Tuning a nanobody against limonene-1,2-epoxide hydrolase

The target, a limonene-1,2-epoxide hydrolase from Acidimicrobiia: MVRPMGSDQDSERLVRDFCDAFVAHDAEALRPFLADDVVYHNIPMDAVEGVDATIAFLAGFLAMCDKLEFDIRHLVARGDVVLTERVDTFTIGQVVAPLPVMGAFEITGGKISAWRDYFDMAQVTKLFASEGAG

The starting nanobody: QVQLQESGGGLVQPGGSLRLSCAASGSIGFIFKWGWYRQPPGKQREWVATILIFDIPLYADSVKGRFAISRDNAKNTVYLQMNDLKPEDTAVYYCNAQPGTRESWGQGTQVTVSS

Here is the predicted structure of the unmutated complex.
Amino acid sequence: MVRPMGSDQDSERLVRDFCDAFVAHDAEALRPFLADDVVYHNIPMDAVEGVDATIAFLAGFLAMCDKLEFDIRHLVARGDVVLTERVDTFTIGQVVAPLPVMGAFEITGGKISAWRDYFDMAQVTKLFASEGAG
Amino acid sequence: QVQLQESGGGLVQPGGSLRLSCAASGSIGFIFKWGWYRQPPGKQREWVATILIFDIPLYADSVKGRFAISRDNAKNTVYLQMNDLKPEDTAVYYCNAQPGTRESWGQGTQVTVSS
């Protein structure tokens, strides 16, 4: 069976561009990447359904952070599924918190329709507890 | 719209403990941060503690090591455990929640630390 040339590359480019777009620190810049019915799920938390709710969530998260960077360690794209191993580093005041994350993205109509991030919530809490930021 | 209801205030002796609760109801959505503020008698409202996404807590210097903020997402409730209470902790305590860019405030609960 021959897979269409470029479908893996298109999916990879979409997800890489999406992750890079966080540098702008503007949640509305992320909207073009997301399907109207996207489901955004940080697995330790409840899912967020729909593009408006997802953008609102991301806007709140970006407003909390002074800086957010996604470092993709590995990426595998197959058709409309992209898997990433990342270190997401967010800065709040004096605390710089690198968080290992495994992400899964599903793509529909050239847009991200599902985004699931798997990570250990206790690592986040531990990083901030050692600084006692205030 | 999110409605907030505080509880747990009261009269306590110095060195004592109280646990404040604040429950959210209505069209809640996702709440990125909860906060506790207090207004001592005759003074401006001041920040006490915040809990952010991923349960990251932040505290004012005056309460570090004595107060602990926590949340229970299943109950849409934030807590403030106040230990080793001092007379200067006497105030009306208000909870605050920010679902998105708009914030909501509770009506306040009185905490009085007196011997």

The site was largely hydrophobic. The binder's CDR1 and CDR2 loops met a helical stretch of the target carrying F57, F61 and M64, another carrying M121, V124 and F128, and a loop carrying M45. Nanobody residues are numbered sequentially along the chain, and every substitution is in the binder. A script chose the substitutions, building each variant on the best design so far, the current lead.

All structures and binding effects here came from computer prediction, and none was measured.

The first variant, L52I with I56V, was predicted to bind about as well as the starting design. Both positions lie in CDR2. I52 kept the contact with the target's M64 and added F128, while the smaller V56 still met V124 and F128. These mild aliphatic swaps preserved the packing, and the start remained the current lead.

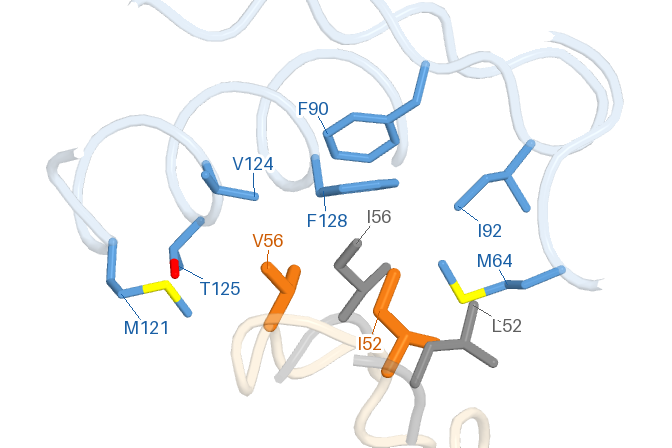
L52I and I56V near the target's M64, V124 and F128, with old side chains gray, new ones orange and target residues blue. Here and below, any dashes link polar atoms that lie close in one sampled model; the description keeps to bonds found in a majority of the models.

Next to the current lead, the F30P and F54L variant was expected to bind worse. No reliable pose emerged. In CDR1, F30 had covered the target's M45 and F57, while F54 in CDR2 had lain among M45, F90, F119, M121 and V124. Proline removes an aromatic face and constrains the backbone, which may have hurt, but the two effects could not be separated.

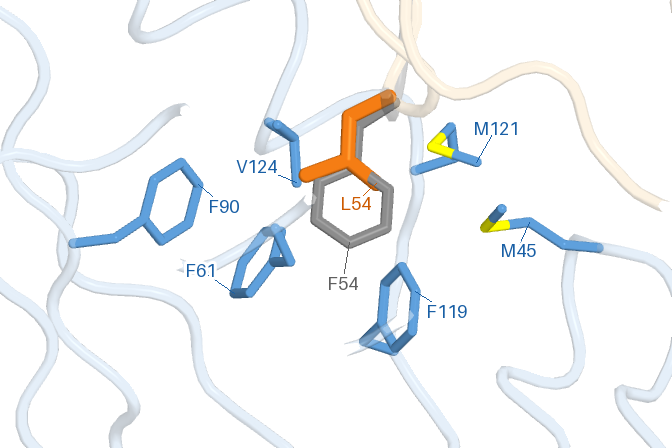
F54L laid onto the earlier pose, near the target's M45, F119 and M121.

I53L and F54L, applied together in CDR2, yielded a far tighter predicted binder and became the current lead. L53 met the same target residues as isoleucine had: M45, F57, F61 and M64. L54 kept F90, M121 and V124 but gave up M45, F119 and a backbone hydrogen bond to T125. Meanwhile, the binder's F30 gained the target's D46 and V48, and F32 gained M64. The leucines may have let both loops settle better, and the result cast suspicion on proline in the previous variant.

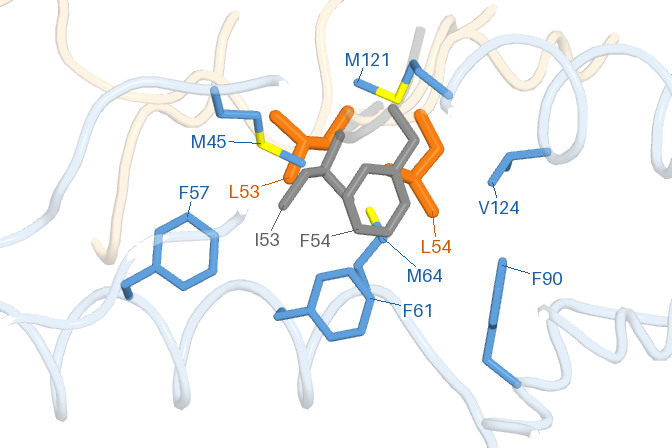
I53L and F54L among the target's M45, F57, F61, M64 and M121.

Introduced into the current lead, L58W and Q98L produced a gain in predicted binding and were carried forward. Neither original residue had a steady contact. W58 in CDR2 now lay against the target's I92, V95 and F128 and hydrogen bonded to the backbone of E131, while L98 in CDR3 reached A63 and M64. Both plausibly helped by burying more nonpolar surface. The pose also shifted: the binder's L52 gained F128 and L54 gained P44, while L53 left F57 and F30 left D46 and V48.

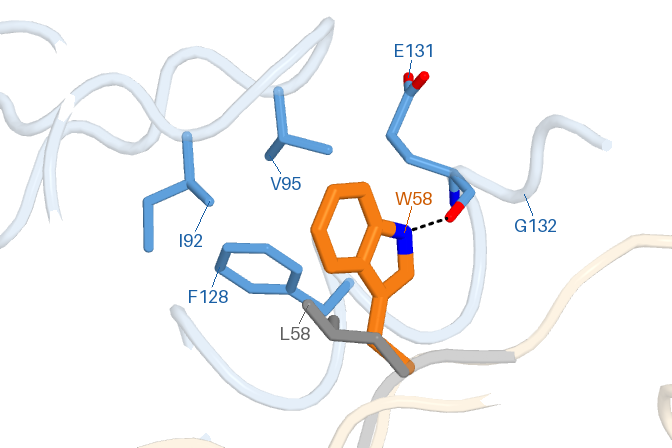
L58W by the target's I92, V95, F128 and E131, with the old binder laid onto the new pose.

For F30Y with Y59N, modelled affinity showed no real departure from the current lead, which stayed in place. Y30 held the target's M45 but lost F57. In CDR2, N59 only grazed the target's tail, much as tyrosine had, and the binder's D61 gained a backbone hydrogen bond to G132. Small losses and gains may have cancelled.

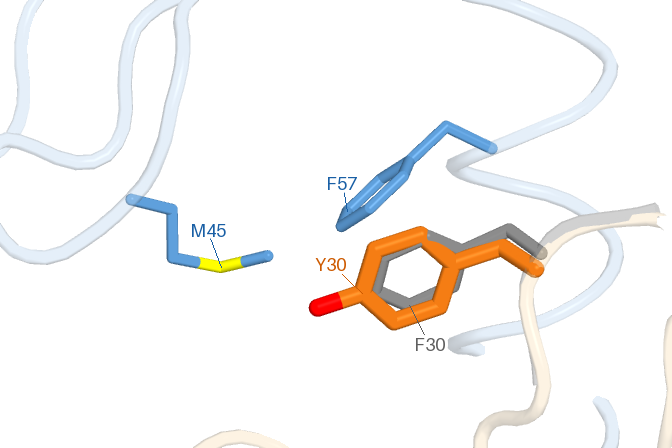
F30Y beside the target's M45 and F57.

The L52Y and L53K variant was predicted to bind far worse than the current lead. It had no dependable pose. These CDR2 leucines had packed against the target's M64, with L52 also on I92 and F128 and L53 on M45 and F61. A bulky phenol and a charged amine both seemed poorly suited to such greasy surroundings.

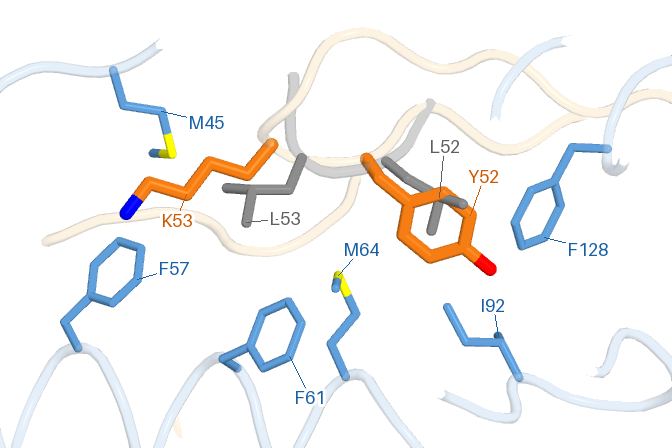
L52Y and L53K laid onto the earlier pose, near the target's M45, F61, M64 and F128.

L54I with P57L, both in CDR2, yielded a much looser binder in the model. L54 had touched the target's P44, M45, F119 and M121, but I54 kept only M121. The binder's P57 had brushed F128, and leucine there found no steady partner. Isoleucine's branch near the backbone may have fitted badly, or losing proline may have reshaped the loop.

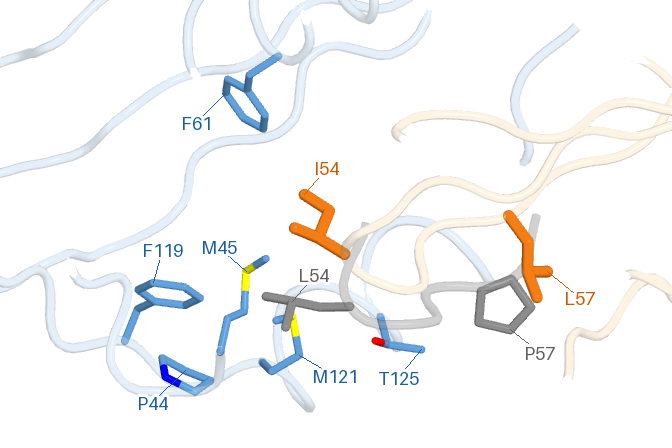
L54I and P57L with the target's P44, M45, F119 and M121.

F30Y and L98F produced a large loss in predicted binding. The model could not place this variant with confidence. Since F30Y had already appeared in a neutral variant, the likelier cause was in CDR3, where a rigid ring may not have fitted leucine's spot on the target's A63 and M64.

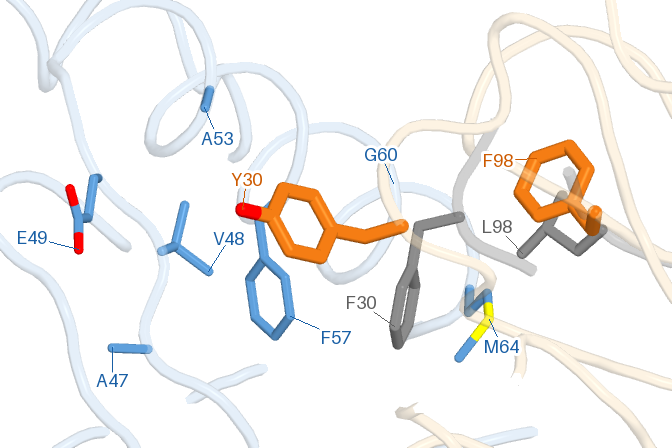
F30Y and L98F with target residues including V48, F57, G60 and M64.

With L53V and Y59F in CDR2, computed affinity declined steeply from the current lead. The pose became uncertain. The binder's Y59 had scarcely touched the target, whereas L53 had sat on M45, F61 and M64. Valine was perhaps too short to fill that space, although it was not tested alone.

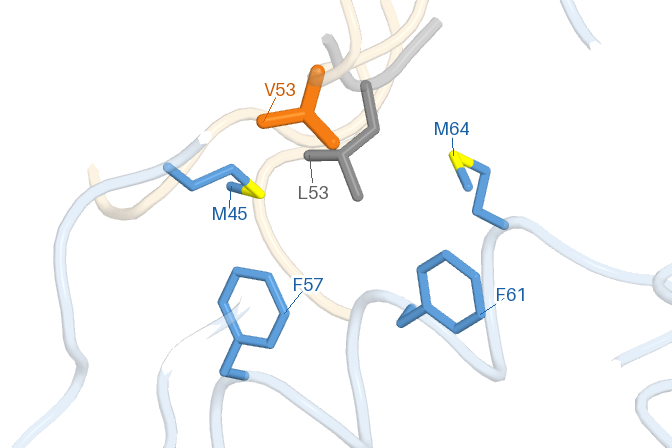
L53V laid onto the earlier pose, by the target's M45, F57, F61 and M64.

Against the current lead, the F32L and L52M variant was expected to bind far worse. No trustworthy pose was found. F32 in CDR1 had spread over the target's F57, G60, F61 and M64, where glycine presumably left room for a flat ring. Leucine could have covered that patch less well, and flexible methionine could have loosened CDR2's hold on M64, I92 and F128.

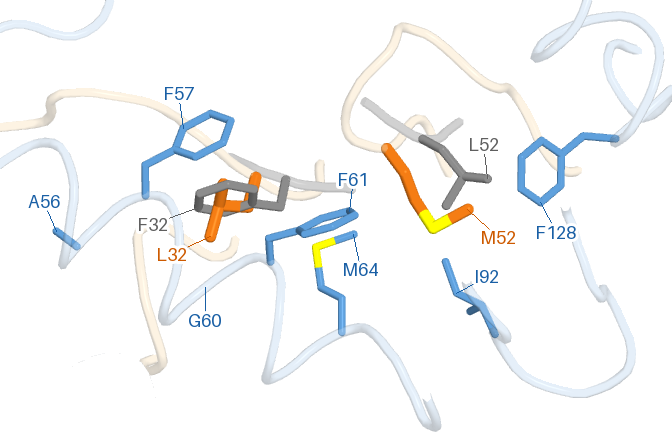
F32L and L52M near the target's F57, G60, M64, I92 and F128.

Y59N with P99A yielded a tighter predicted binder, which became the current lead. The contacts did not explain why. N59 in CDR2 only skimmed the target's E131 and G132, and position 99 in CDR3 had no steady contact before or after. Removing proline may have relaxed CDR3, but neither substitution was isolated.

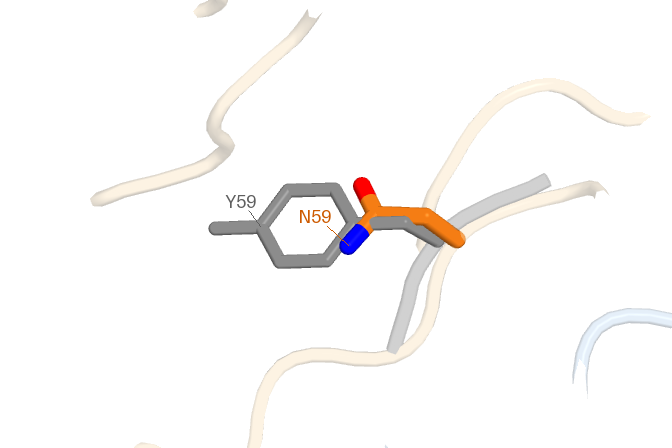
Y59N, with no target residue close enough to be drawn.

Introducing L54P and P57L into CDR2 produced a large loss in modelled binding. The variant lacked a reliable pose. Proline could hardly have matched leucine's reach to the target's P44, M45, F119 and M121, and moving a proline along the loop probably altered its shape. P57L had also featured in an earlier large loss, so it remained a suspect too.

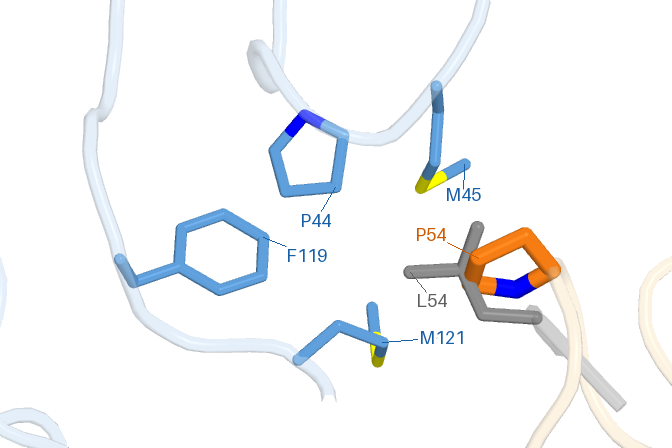
L54P beside the target's P44, M45, F119 and M121.

For L53I with W58I, both in CDR2, predicted affinity fell far below the current lead. I53 traded the target's F61 for F57. I58 lost all of tryptophan's steady contacts, including the hydrogen bond to E131, and the binder's L54 slipped off P44 and F119. Losing the large ring seemed the stronger explanation, though the substitution at 53 also undid part of an earlier gain.

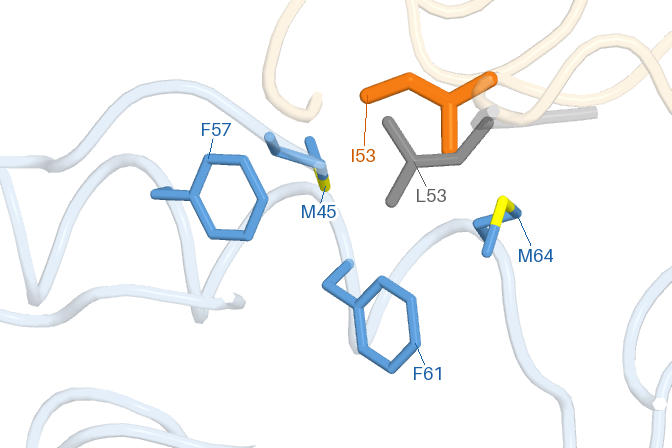
L53I among the target's M45, F57, F61 and M64.

The L53K and L98I variant was computed to bind far worse than the current lead. Its placement was uncertain. Lysine again brought a charge to CDR2's contact with the target's M45, F61 and M64, which would be costly to bury. That obscured any effect of isoleucine on CDR3's contact with A63 and M64.

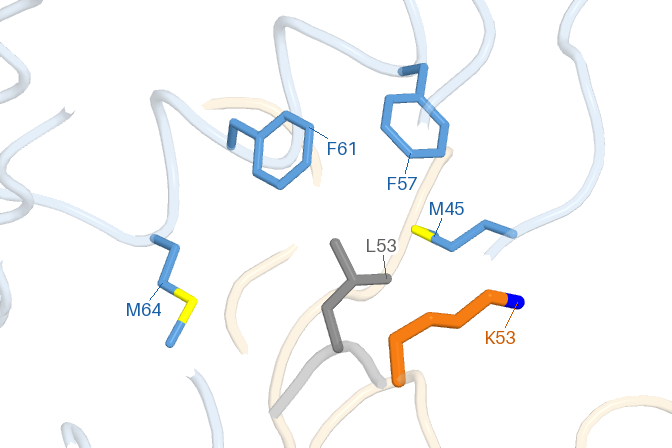
L53K by the target's M45, F57, F61 and M64.

F32Y and G100E yielded a far looser predicted binder. No convincing pose resulted. Tyrosine added a hydroxyl to the CDR1 ring lying on the target's F57, G60, F61 and M64. Glutamate put bulk and charge where CDR3's glycine had just brushed G60. Either could have crowded this nonpolar helix face.

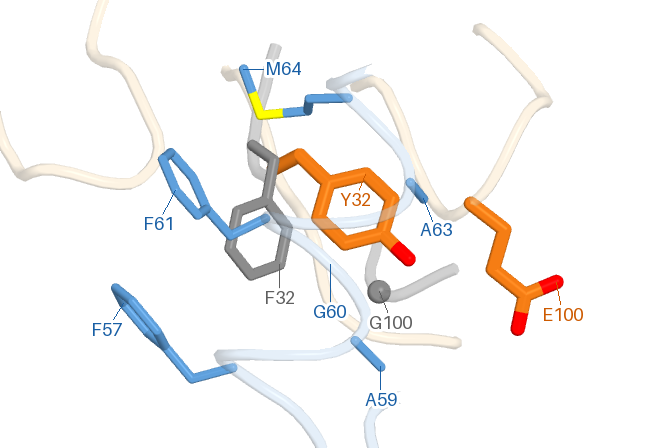
F32Y and G100E along the target's F57, G60, A63 and M64.

W58T with T101W produced a large drop in expected binding. The model again settled on no firm pose. Threonine in CDR2 was presumably too small to span the target's I92, V95 and F128, echoing the earlier isoleucine. In CDR3, tryptophan may have been too big for threonine's place against A59 and A63.

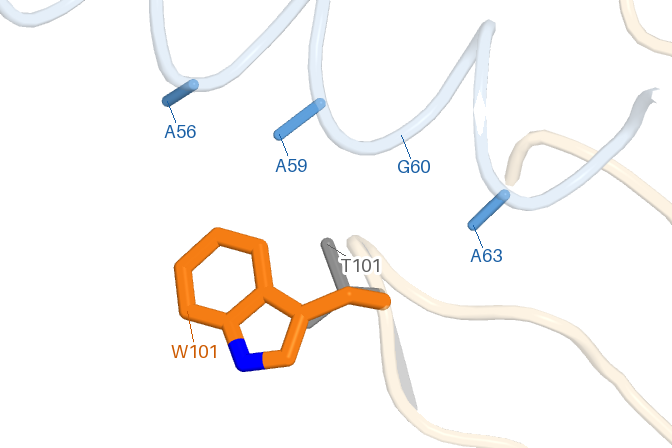
T101W laid onto the earlier pose, near the target's A59, G60 and A63.

With F32Y and L52S, predicted affinity declined sharply from the current lead. The pose was again unreliable. Small, polar serine in CDR2 probably left the target's M64, I92 and F128 poorly covered, while the CDR1 tyrosine once more brought a hydroxyl to the patch around F61. Either or both could have been responsible.

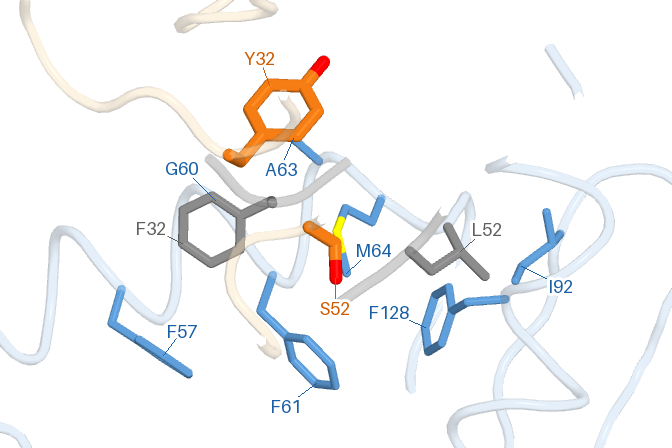
F32Y and L52S near the target's F57, F61, M64, I92 and F128.

The best design overall carried I53L, F54L, L58W, Y59N, Q98L and P99A. It was predicted to bind far better than the start, with a confidently modelled interface.

Its sequence: QVQLQESGGGLVQPGGSLRLSCAASGSIGFIFKWGWYRQPPGKQREWVATILLLDIPWNADSVKGRFAISRDNAKNTVYLQMNDLKPEDTAVYYCNALAGTRESWGQGTQVTVSS

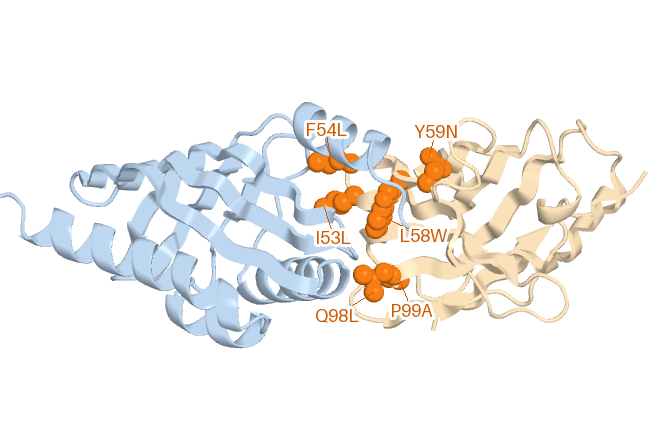
The final complex, with the target pale blue, the binder pale orange and side chains that differ from the start as orange spheres.

For this target, the predictions favored a continuous hydrophobic surface with closely fitted side chains. At its center, binder leucines at 52, 53 and 54 covered the target's M45, F61, M64, F119 and M121, with aliphatic I56 on V124 and F128. Phenylalanines at 30 and 32 covered the target's F57 and its neighbors. At the edges, the preferred design placed a large tryptophan at 58 on I92, V95 and F128, hydrogen bonded to the E131 backbone, and a leucine at 98 on A63 and M64. Asparagine at 59 and alanine at 99 were favored as a pair, for unclear reasons.

Because substitutions always came in pairs, the warnings are inferences. The predictions argued against charged or polar side chains at 32, 52 and 53, shrinking W58, adding bulk at 98, 100 or 101, and adding or removing prolines in CDR1 or CDR2. Hydrophobicity alone did not seem sufficient: isoleucine at 52 and valine at 56 were tolerated together, but variants that swapped the leucine at 53 or 54 for either kind of branched side chain fared much worse in the model.